User: The target is Polymerase beta nucleotidyltransferase domain-containing protein, possibly just one domain of it.

Target sequence: MTCDSRVQPLLRNIVEQAKGDATILAVMLFGSTARGEQHPDSDVDICLVLEPGTYAPEVLMDTRLGYLAAFPADIQIFQQLPIYIRQRVLKEGKVLWCRDEDALYDLAWRTVQAFDDFKPLYDRYLDEVARDRP

Starting minibinder sequence: MSSRARKFFRELKRELVRFREENEDDEDDEDVRKRFKVFLIANLRQAEKSAGFSLDEAFKFLVELLS

Predicted starting complex, target first:
């Protein structure tokens, strides 16, 4: 067990609620708890990833507030976060549950915005491959 | 880095060489980007199934590769 005994039931309960909510694509653990650096006073940081779609800001806030009211955790909505923070959630977070992995991969790709960096990385990879044994 | 990650990187490098050879004359950036997306995600999905990667490990790799 890498998680605090108080934290495991909390995460399980959040995931169970998200499973029953068709608007939720995934539940991610973020922040110090995801890095294994939690302190007794640290909040558990949860990022809810909603299904792809267009949402009124009120719908997103109502979803967030519903989870904040039900659980002693810091709840964020992925689609409300600045793009830099979304990338950090993907890089450092843990996926606790996901409804549709293909949809989540597509969202991750769009978040990273990879093409402007594609050619330098591709050329670097080819240089490394040229040094590998056949 | 785990032994699974090293094996995955070696296999991905071979597939990236193949990808480049198949696209070396293509000047349509949007089409290349779409094909690269499909190629990369397919390989990450395969790594999950065959090499035991978690989604977390796949997403970390994706972010580190592309940012």
């Amino acid at each position: 067990m890498t998680c605090d005994s108080r934290v495991q039931p909390l995460l399980r309960n959040i995931v169970e609620q998200a499973k029953g909510d068709a608007t939720i694509l995934a539940v991610m653990l973020f922040g110090s708890t995801a890095r294994g650096e939690q302190h007794p006073d640290s909040d558990v940081d949860i990022c809810l990833v909603l299904e792809p779609g267009t949402y009124a800001p009120e719908v997103l806030m109502d979803t967030r507030l519903g989870y904040l009211a039900a659980f002693p955790a810091d709840i964020q909505i992925f689609q409300q976060l600045p793009i830099y923070i979304r990338q950090r959630v993907l890089k450092e977070g843990k996926v606790l549950w996901c409804r549709d992995e293909d949809a989540l991969y597509d969202l991750a790709w769009r978040t990273v915005q990879a093409f402007d960096d594609f050619k330098p990385l591709y050329d670097r990879y080819l240089d490394e491959v040229a040094r590998d044994r056949p | 880095m785990s032994s699974r990650a090293r094996k995955f990187f070696r296999e991905l490098k071979r597939e990236l060489v193949r990808f480049r050879e198949e696209n070396e004359d293509d000047e349509d950036d949007e089409d290349v980007r779409k094909r690269f997306k499909v190629f990369l995600i397919a390989n990450l999905r395969q790594a999950e199934k065959s090499a035991g990667f978690s989604l977390d490990e796949a997403f970390k790799f994706l972010v580190e590769l592309l940012s």

Model: All structures and outcomes discussed here are computed predictions, with no experimental testing behind them.

User: What does K60M+L62M do to the binder?

Model: This mutant is predicted to bind better and becomes the parent, the design that later substitutions build on. Both positions are in helix 3. Met60, like the lysine before it, only grazes the target's Leu90 and Lys91. Leu62 lay against target Ala108 and Trp109; Met62 keeps Ala108, while the binder shifts and its Leu40 meets Trp109. Flexible methionine may let the helices settle differently, though neither substitution can take sole credit.

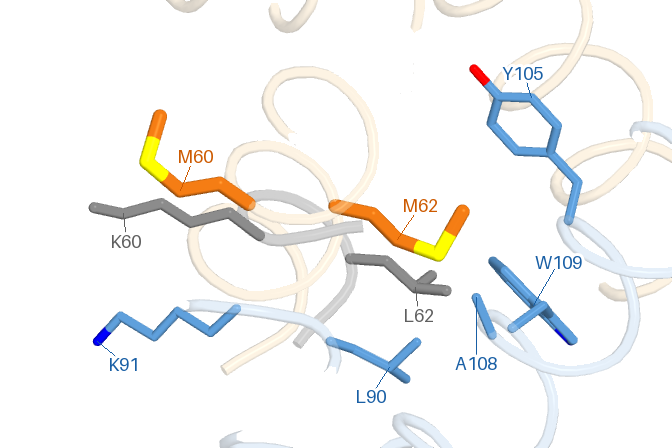
K60M+L62M near target Leu90, Lys91, Ala108 and Trp109, with old side chains gray, new ones orange and target residues blue. Dashes in these pictures mark polar contacts in a single prediction; the description keeps to bonds found in a majority of the models.

User: And L44W+L55Y?

Model: Predicted binding is far worse, with no reliable bound structure, so the parent stays. In the parent, Leu44 in helix 2 rests on the target's Tyr105, and Leu55 in helix 3 contacts its Val95, Glu101 and Tyr105. Large aromatic rings may not fit where these leucines do, but either substitution could be responsible.

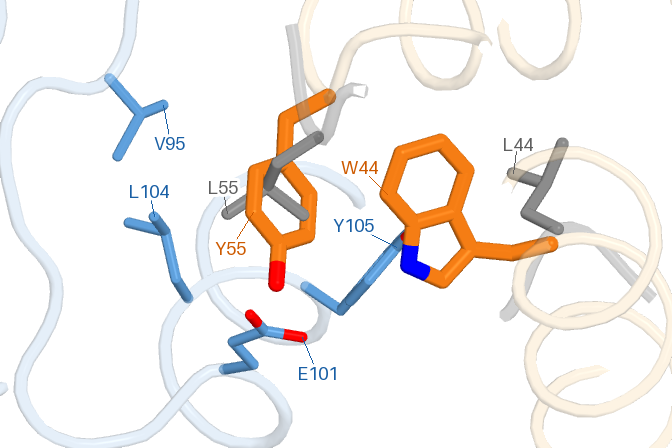
L44W+L55Y laid onto the parent's pose, beside target Val95, Glu101, Leu104 and Tyr105.

User: What about R45Y+E64D?

Model: It is predicted to bind much worse and is dropped. The parent's Arg45, in helix 2, forms salt bridges to target Glu101 and Asp102 and leans on Tyr105, whereas Glu64 in helix 3 only brushes target Lys91. Tyrosine replaces a flexible, charged chain with a rigid ring, which may suit this acidic patch poorly. With no dependable pose, that remains a guess.

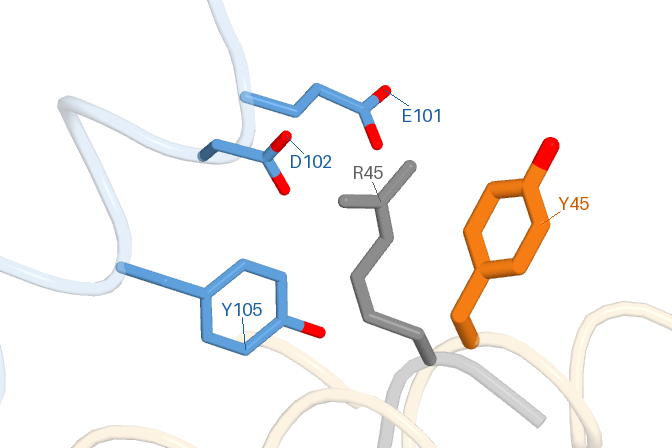
R45Y laid onto the parent's pose, near target Glu101, Asp102 and Tyr105.

User: How does R33Q fare?

Model: The mutant is predicted to bind better, and Gln33 is carried forward. This helix 2 position sits at the edge of the interface, scarcely reaching the target's Trp109 and Gln113 as either arginine or glutamine. A positive charge is removed, but the contacts don't explain the gain.

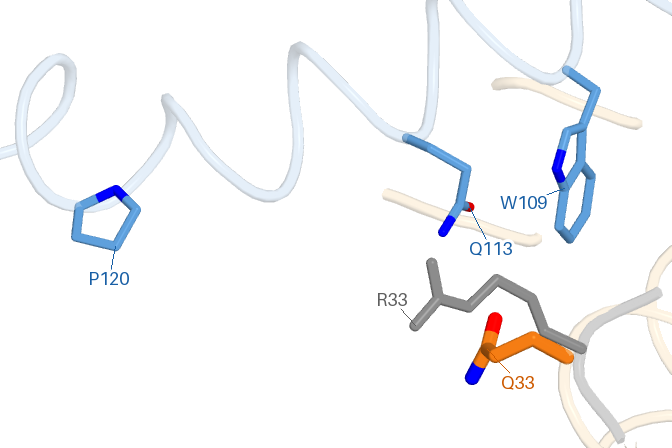
R33Q beside target Trp109 and Gln113.

User: What happens with E48D+E64D?

Model: Binding is predicted to be worse, so both glutamates stay. Glu48 in helix 2 donates no favorable charge here, since it sits close to the target's equally negative Glu101, but it does hydrogen bond to target Tyr105. The shorter Asp48 loses that bond and remains near the like charge. Position 64, now salt-bridged to target Lys91 in the parent, keeps that bridge as aspartate, making position 48 the likelier cause.

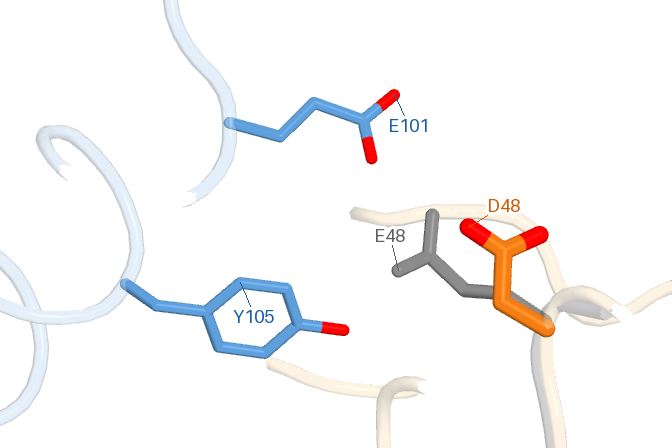
E48D near target Glu101 and Tyr105.

User: And F59Y?

Model: This one is predicted to bind far worse and is discarded. Phe59 in helix 3 nestles among the target's Leu90, Val95, Leu104, Tyr105 and Ala108. Tyrosine adds only a hydroxyl, yet no trustworthy pose emerges. This largely hydrophobic patch probably has neither room nor a hydrogen-bonding partner for it.

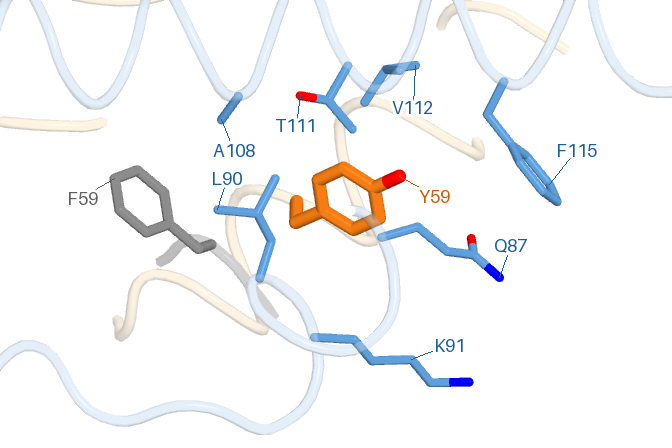
F59Y with target residues including Leu90, Lys91 and Ala108.

User: What does I41F+L44Y give?

Model: Much worse predicted binding, leaving the parent unchanged. The binder's Ile41 and Leu44, about a turn apart on helix 2, both press against target Tyr105. With rings at both positions, the binder has no well-defined placement. Crowding around that tyrosine is plausible, though the two effects can't be separated.

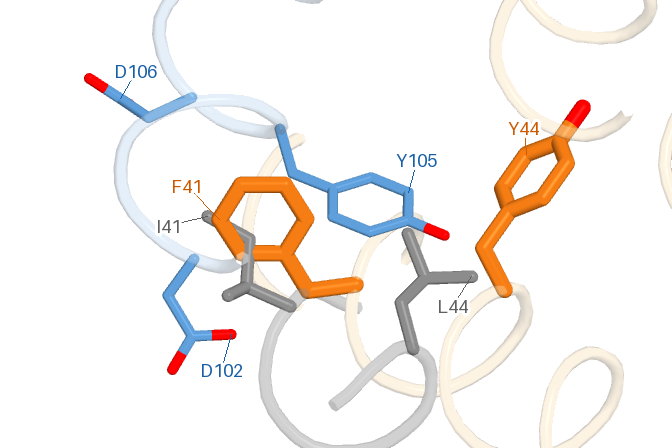
I41F+L44Y near target Asp102, Tyr105 and Asp106.

User: How about R45K+F59L?

Model: The pair is predicted to bind better and becomes the parent. Lys45 preserves what Arg45 has by now: a salt bridge to target Asp102 and contact with Tyr105. Leu59 holds on to target Leu104 and Tyr105 but gives up Leu90, Val95 and Ala108. The binder shifts, bringing its Leu55 against target Cys98 and its Glu64 against Lys91, while its Met62 leaves Val112. A smaller side chain at 59 may let helix 3 seat better, but the lysine could contribute too.

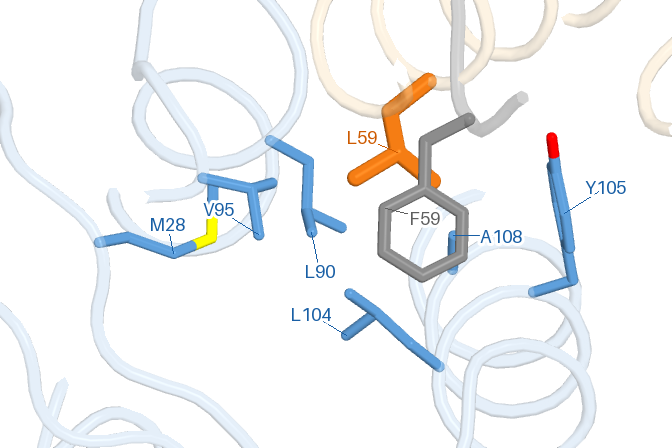
F59L among target Leu90, Val95, Leu104, Tyr105 and Ala108.

User: What is the effect of V63Q?

Model: It is predicted to bind worse, so Val63 stays. Either residue at this helix 3 position contacts the target's Gln87, Leu90 and Lys91. Gln63 adds a hydrogen bond to the backbone of target Ala108, and binder Ser67 gains one to Gln87. These bonds may not repay the cost of stripping water from a polar amide where a compact hydrophobic group sat.

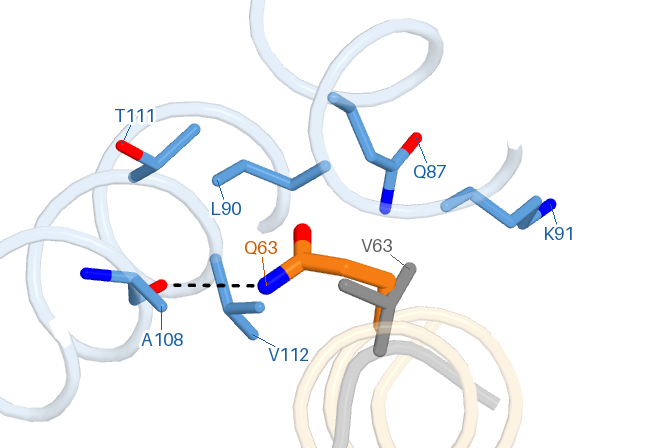
V63Q near target Gln87, Leu90, Lys91 and Ala108.

User: And A58W+S67Y?

Model: The prediction is far worse binding, with no credible pose, and neither is kept. Ala58 in helix 3 lies against target Tyr105, while Ser67, at the binder's C-terminus, hardly reaches target Gln87, Val112 and Asp116. Where a methyl group already touches the target, tryptophan is likely to clash, although Tyr67 may share the blame.

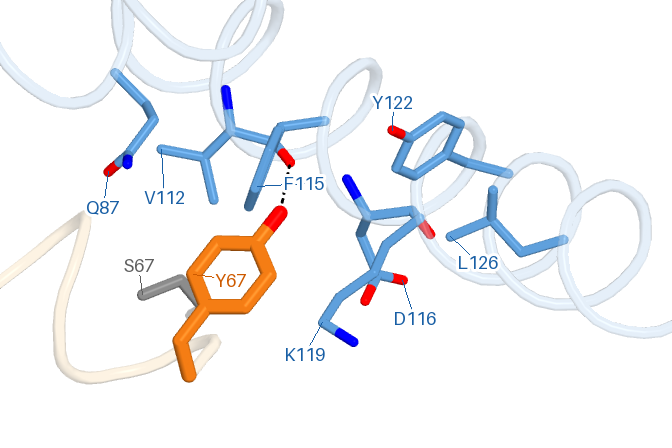
S67Y near target Gln87, Val112 and Asp116.

User: What does K45M do?

Model: Predicted binding is about the same, and the parent keeps Lys45. Methionine loses the salt bridge to target Asp102 but still lies along Tyr105. That suggests the long, flexible chain matters more here than the charge at its tip.

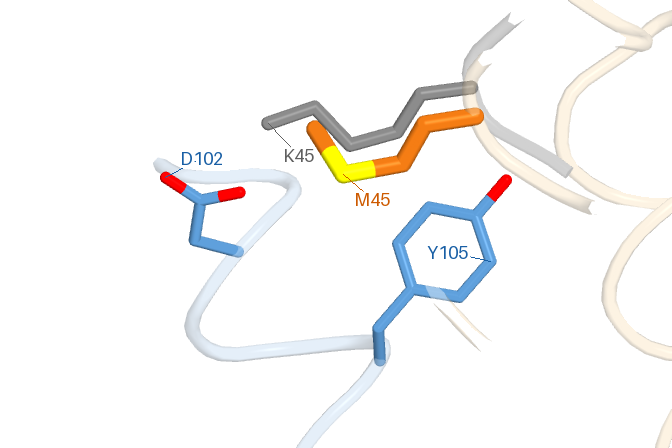
K45M beside target Asp102 and Tyr105.

User: And K13R+E21K?

Model: The mutant is predicted to bind about as well as the parent, which is retained. Both positions are in helix 1, and neither has a lasting contact with the target before or after. That probably explains why even a charge reversal passes unnoticed.

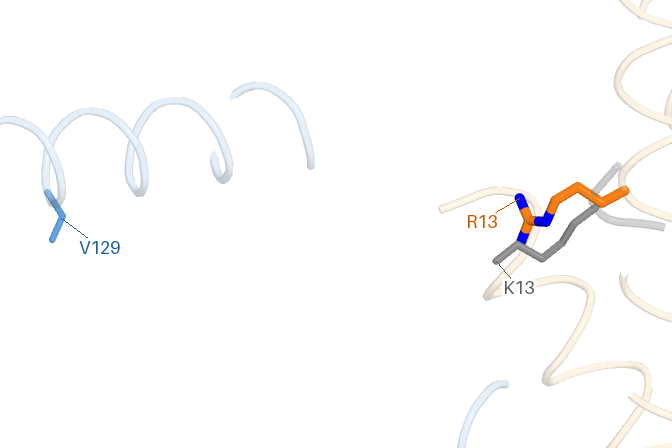
K13R shown with target Val129.

User: What about E21Y+M62I?

Model: It is predicted to bind far worse and is set aside. Position 21 stays clear of the target. Met62 touches target Ala108 and Trp109 in this parent, whereas Ile62 touches Tyr105 and Ala108. Binder Leu59 also loses Tyr105, and a new hydrogen bond from binder Asp56 to the target's Val95 backbone doesn't compensate. Position 62 is the likelier cause.

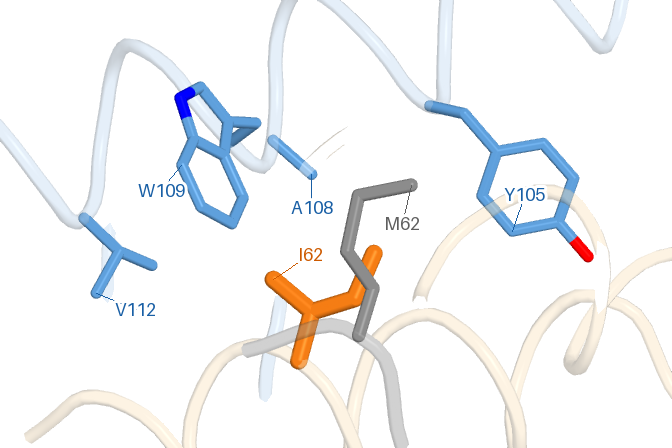
M62I among target Tyr105, Ala108, Trp109 and Val112.

User: How does I41M+L44Y turn out?

Model: Binding is predicted to be much worse, so the parent stands. Met41 maintains the isoleucine's contact with target Tyr105, but Tyr44 only skims the ring that Leu44 rested on, and binder Lys45 loses it too. Every mutant so far with an aromatic residue at 44 fares badly, which points to bulk there, though each carries a second substitution.

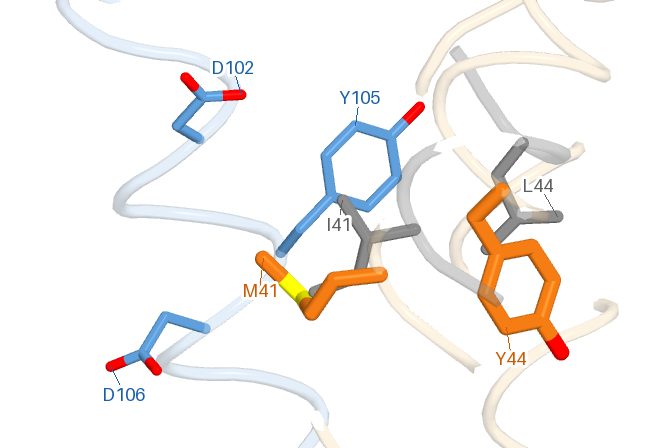
I41M+L44Y near target Asp102, Tyr105 and Asp106.

User: And I41Y+K45I?

Model: This mutant is predicted to bind far worse, has no settled pose and is dropped. Both original residues contact target Tyr105, and Lys45 also pairs with Asp102. Since K45M tolerates losing that salt bridge, shape is the more likely problem: a ring at 41, a branched chain at 45, or both.

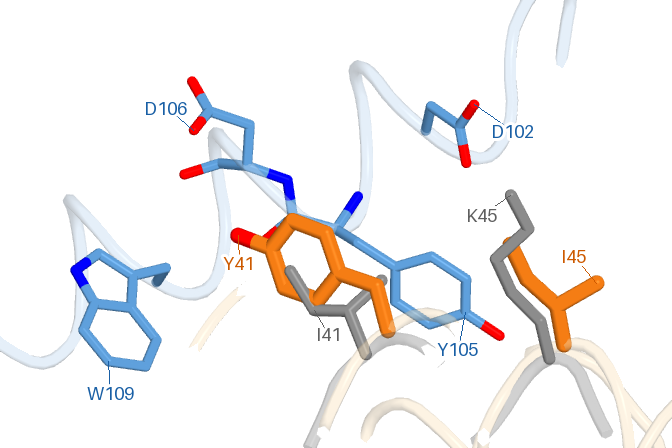
I41Y+K45I near target Asp102, Tyr105, Asp106 and Trp109.

User: What does M62I do alone?

Model: By itself it is predicted to bind far worse, so Met62 remains. Again Ile62 trades target Trp109 for Tyr105 while keeping Ala108, and binder Leu59 loses Tyr105. This substitution is thus enough to account for the E21Y+M62I result. Isoleucine branches right next to the backbone, unlike leucine or methionine, and may disturb how helix 3 lies on the target.

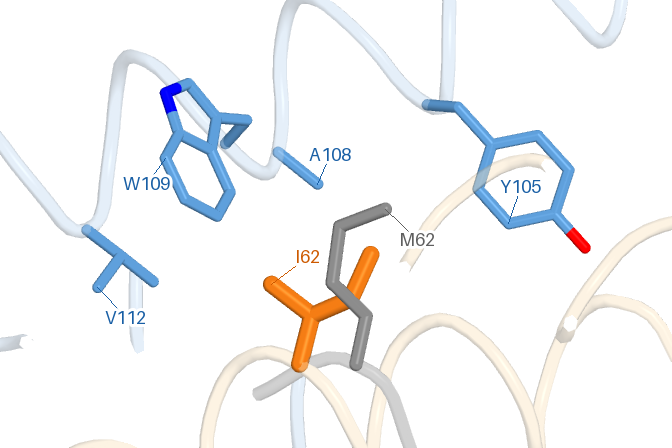
M62I beside target Tyr105, Ala108, Trp109 and Val112.

User: What about K37I+L59Y?

Model: Much worse binding is predicted, without a reliable structure, and the parent is kept. Lys37 in helix 2 contacts target Trp109 and forms a salt bridge with Asp106, which isoleucine cannot make. Leu59 sits on target Leu104 and Tyr105. Tyrosine at 59 already fares badly alone in F59Y, so the cost of losing Lys37 is unclear.

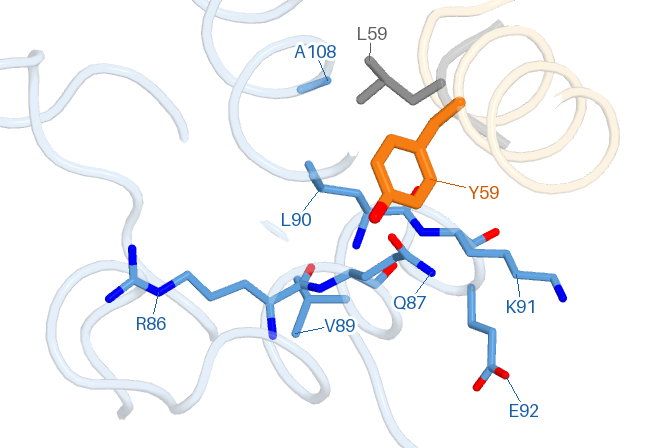
L59Y laid onto the parent's pose, near target Gln87, Leu90, Lys91 and Ala108.

User: And F36K+E48Q?

Model: It is predicted to bind better, and both substitutions are kept. Lys36 in helix 2 lies against target Trp109, as Phe36 did. Gln48 retains the hydrogen bond to target Tyr105 and adds one to Glu101, where Glu48 faced a like charge. The binder also shifts, and its Asp56 bonds to the target's Val95 backbone. Turning repulsion into a hydrogen bond is an attractive explanation, but Lys36 may help as well.

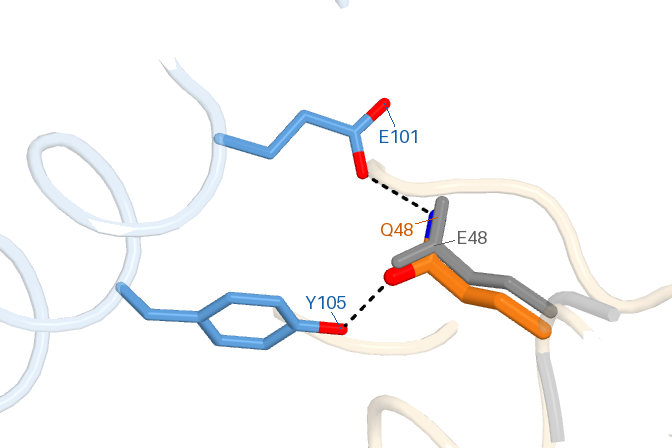
E48Q beside target Glu101 and Tyr105.

User: Which design is best overall?

Model: The one combining R33Q+F36K+R45K+E48Q+F59L+K60M+L62M. It is predicted to bind far better than the start, and its modelled interface is confident.

Its sequence: MSSRARKFFRELKRELVRFREENEDDEDDEDVQKRKKVFLIANLKQAQKSAGFSLDEALMFMVELLS

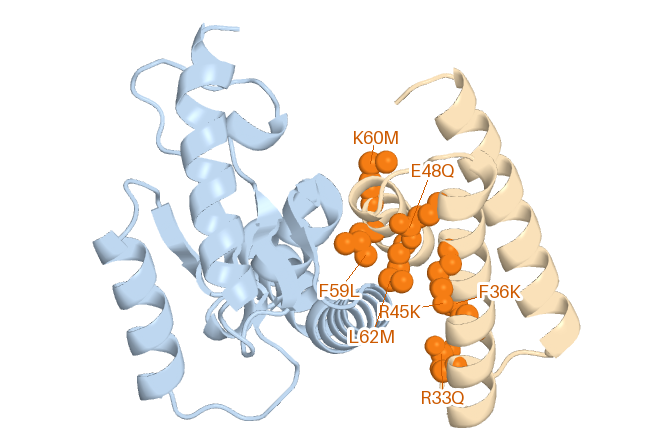
The whole final complex, with the target pale blue, the binder pale orange and side chains that differ from the start as orange spheres.

User: What does this target want from a binder?

Model: The predictions favor binder helices 2 and 3 fitting closely around the target's Tyr105 and Trp109. Tyr105 is best served by modest aliphatic side chains: Ile41, Leu44, Leu55, Ala58 and Leu59. Trp109 is covered by Lys36, Lys37, Leu40, Met62 and Leu66, while compact Val63 suits the patch at target Leu90.

Around this core, the favored designs complement the target's acids, with Lys37 at Asp106, neutral Gln48 at Glu101, and a long, flexible residue at 45, where methionine does about as well as lysine. Binder Glu64 pairs with target Lys91, and Asp56 bonds to the Val95 backbone. Positions 13 and 21 appear to matter little.

The predictions argue most clearly against tyrosine at 59, isoleucine at 62 and glutamine at 63. They also disfavor aspartate at 48 and aromatic rings at 41, 44, 45, 55 and 58, although those appear only in paired substitutions.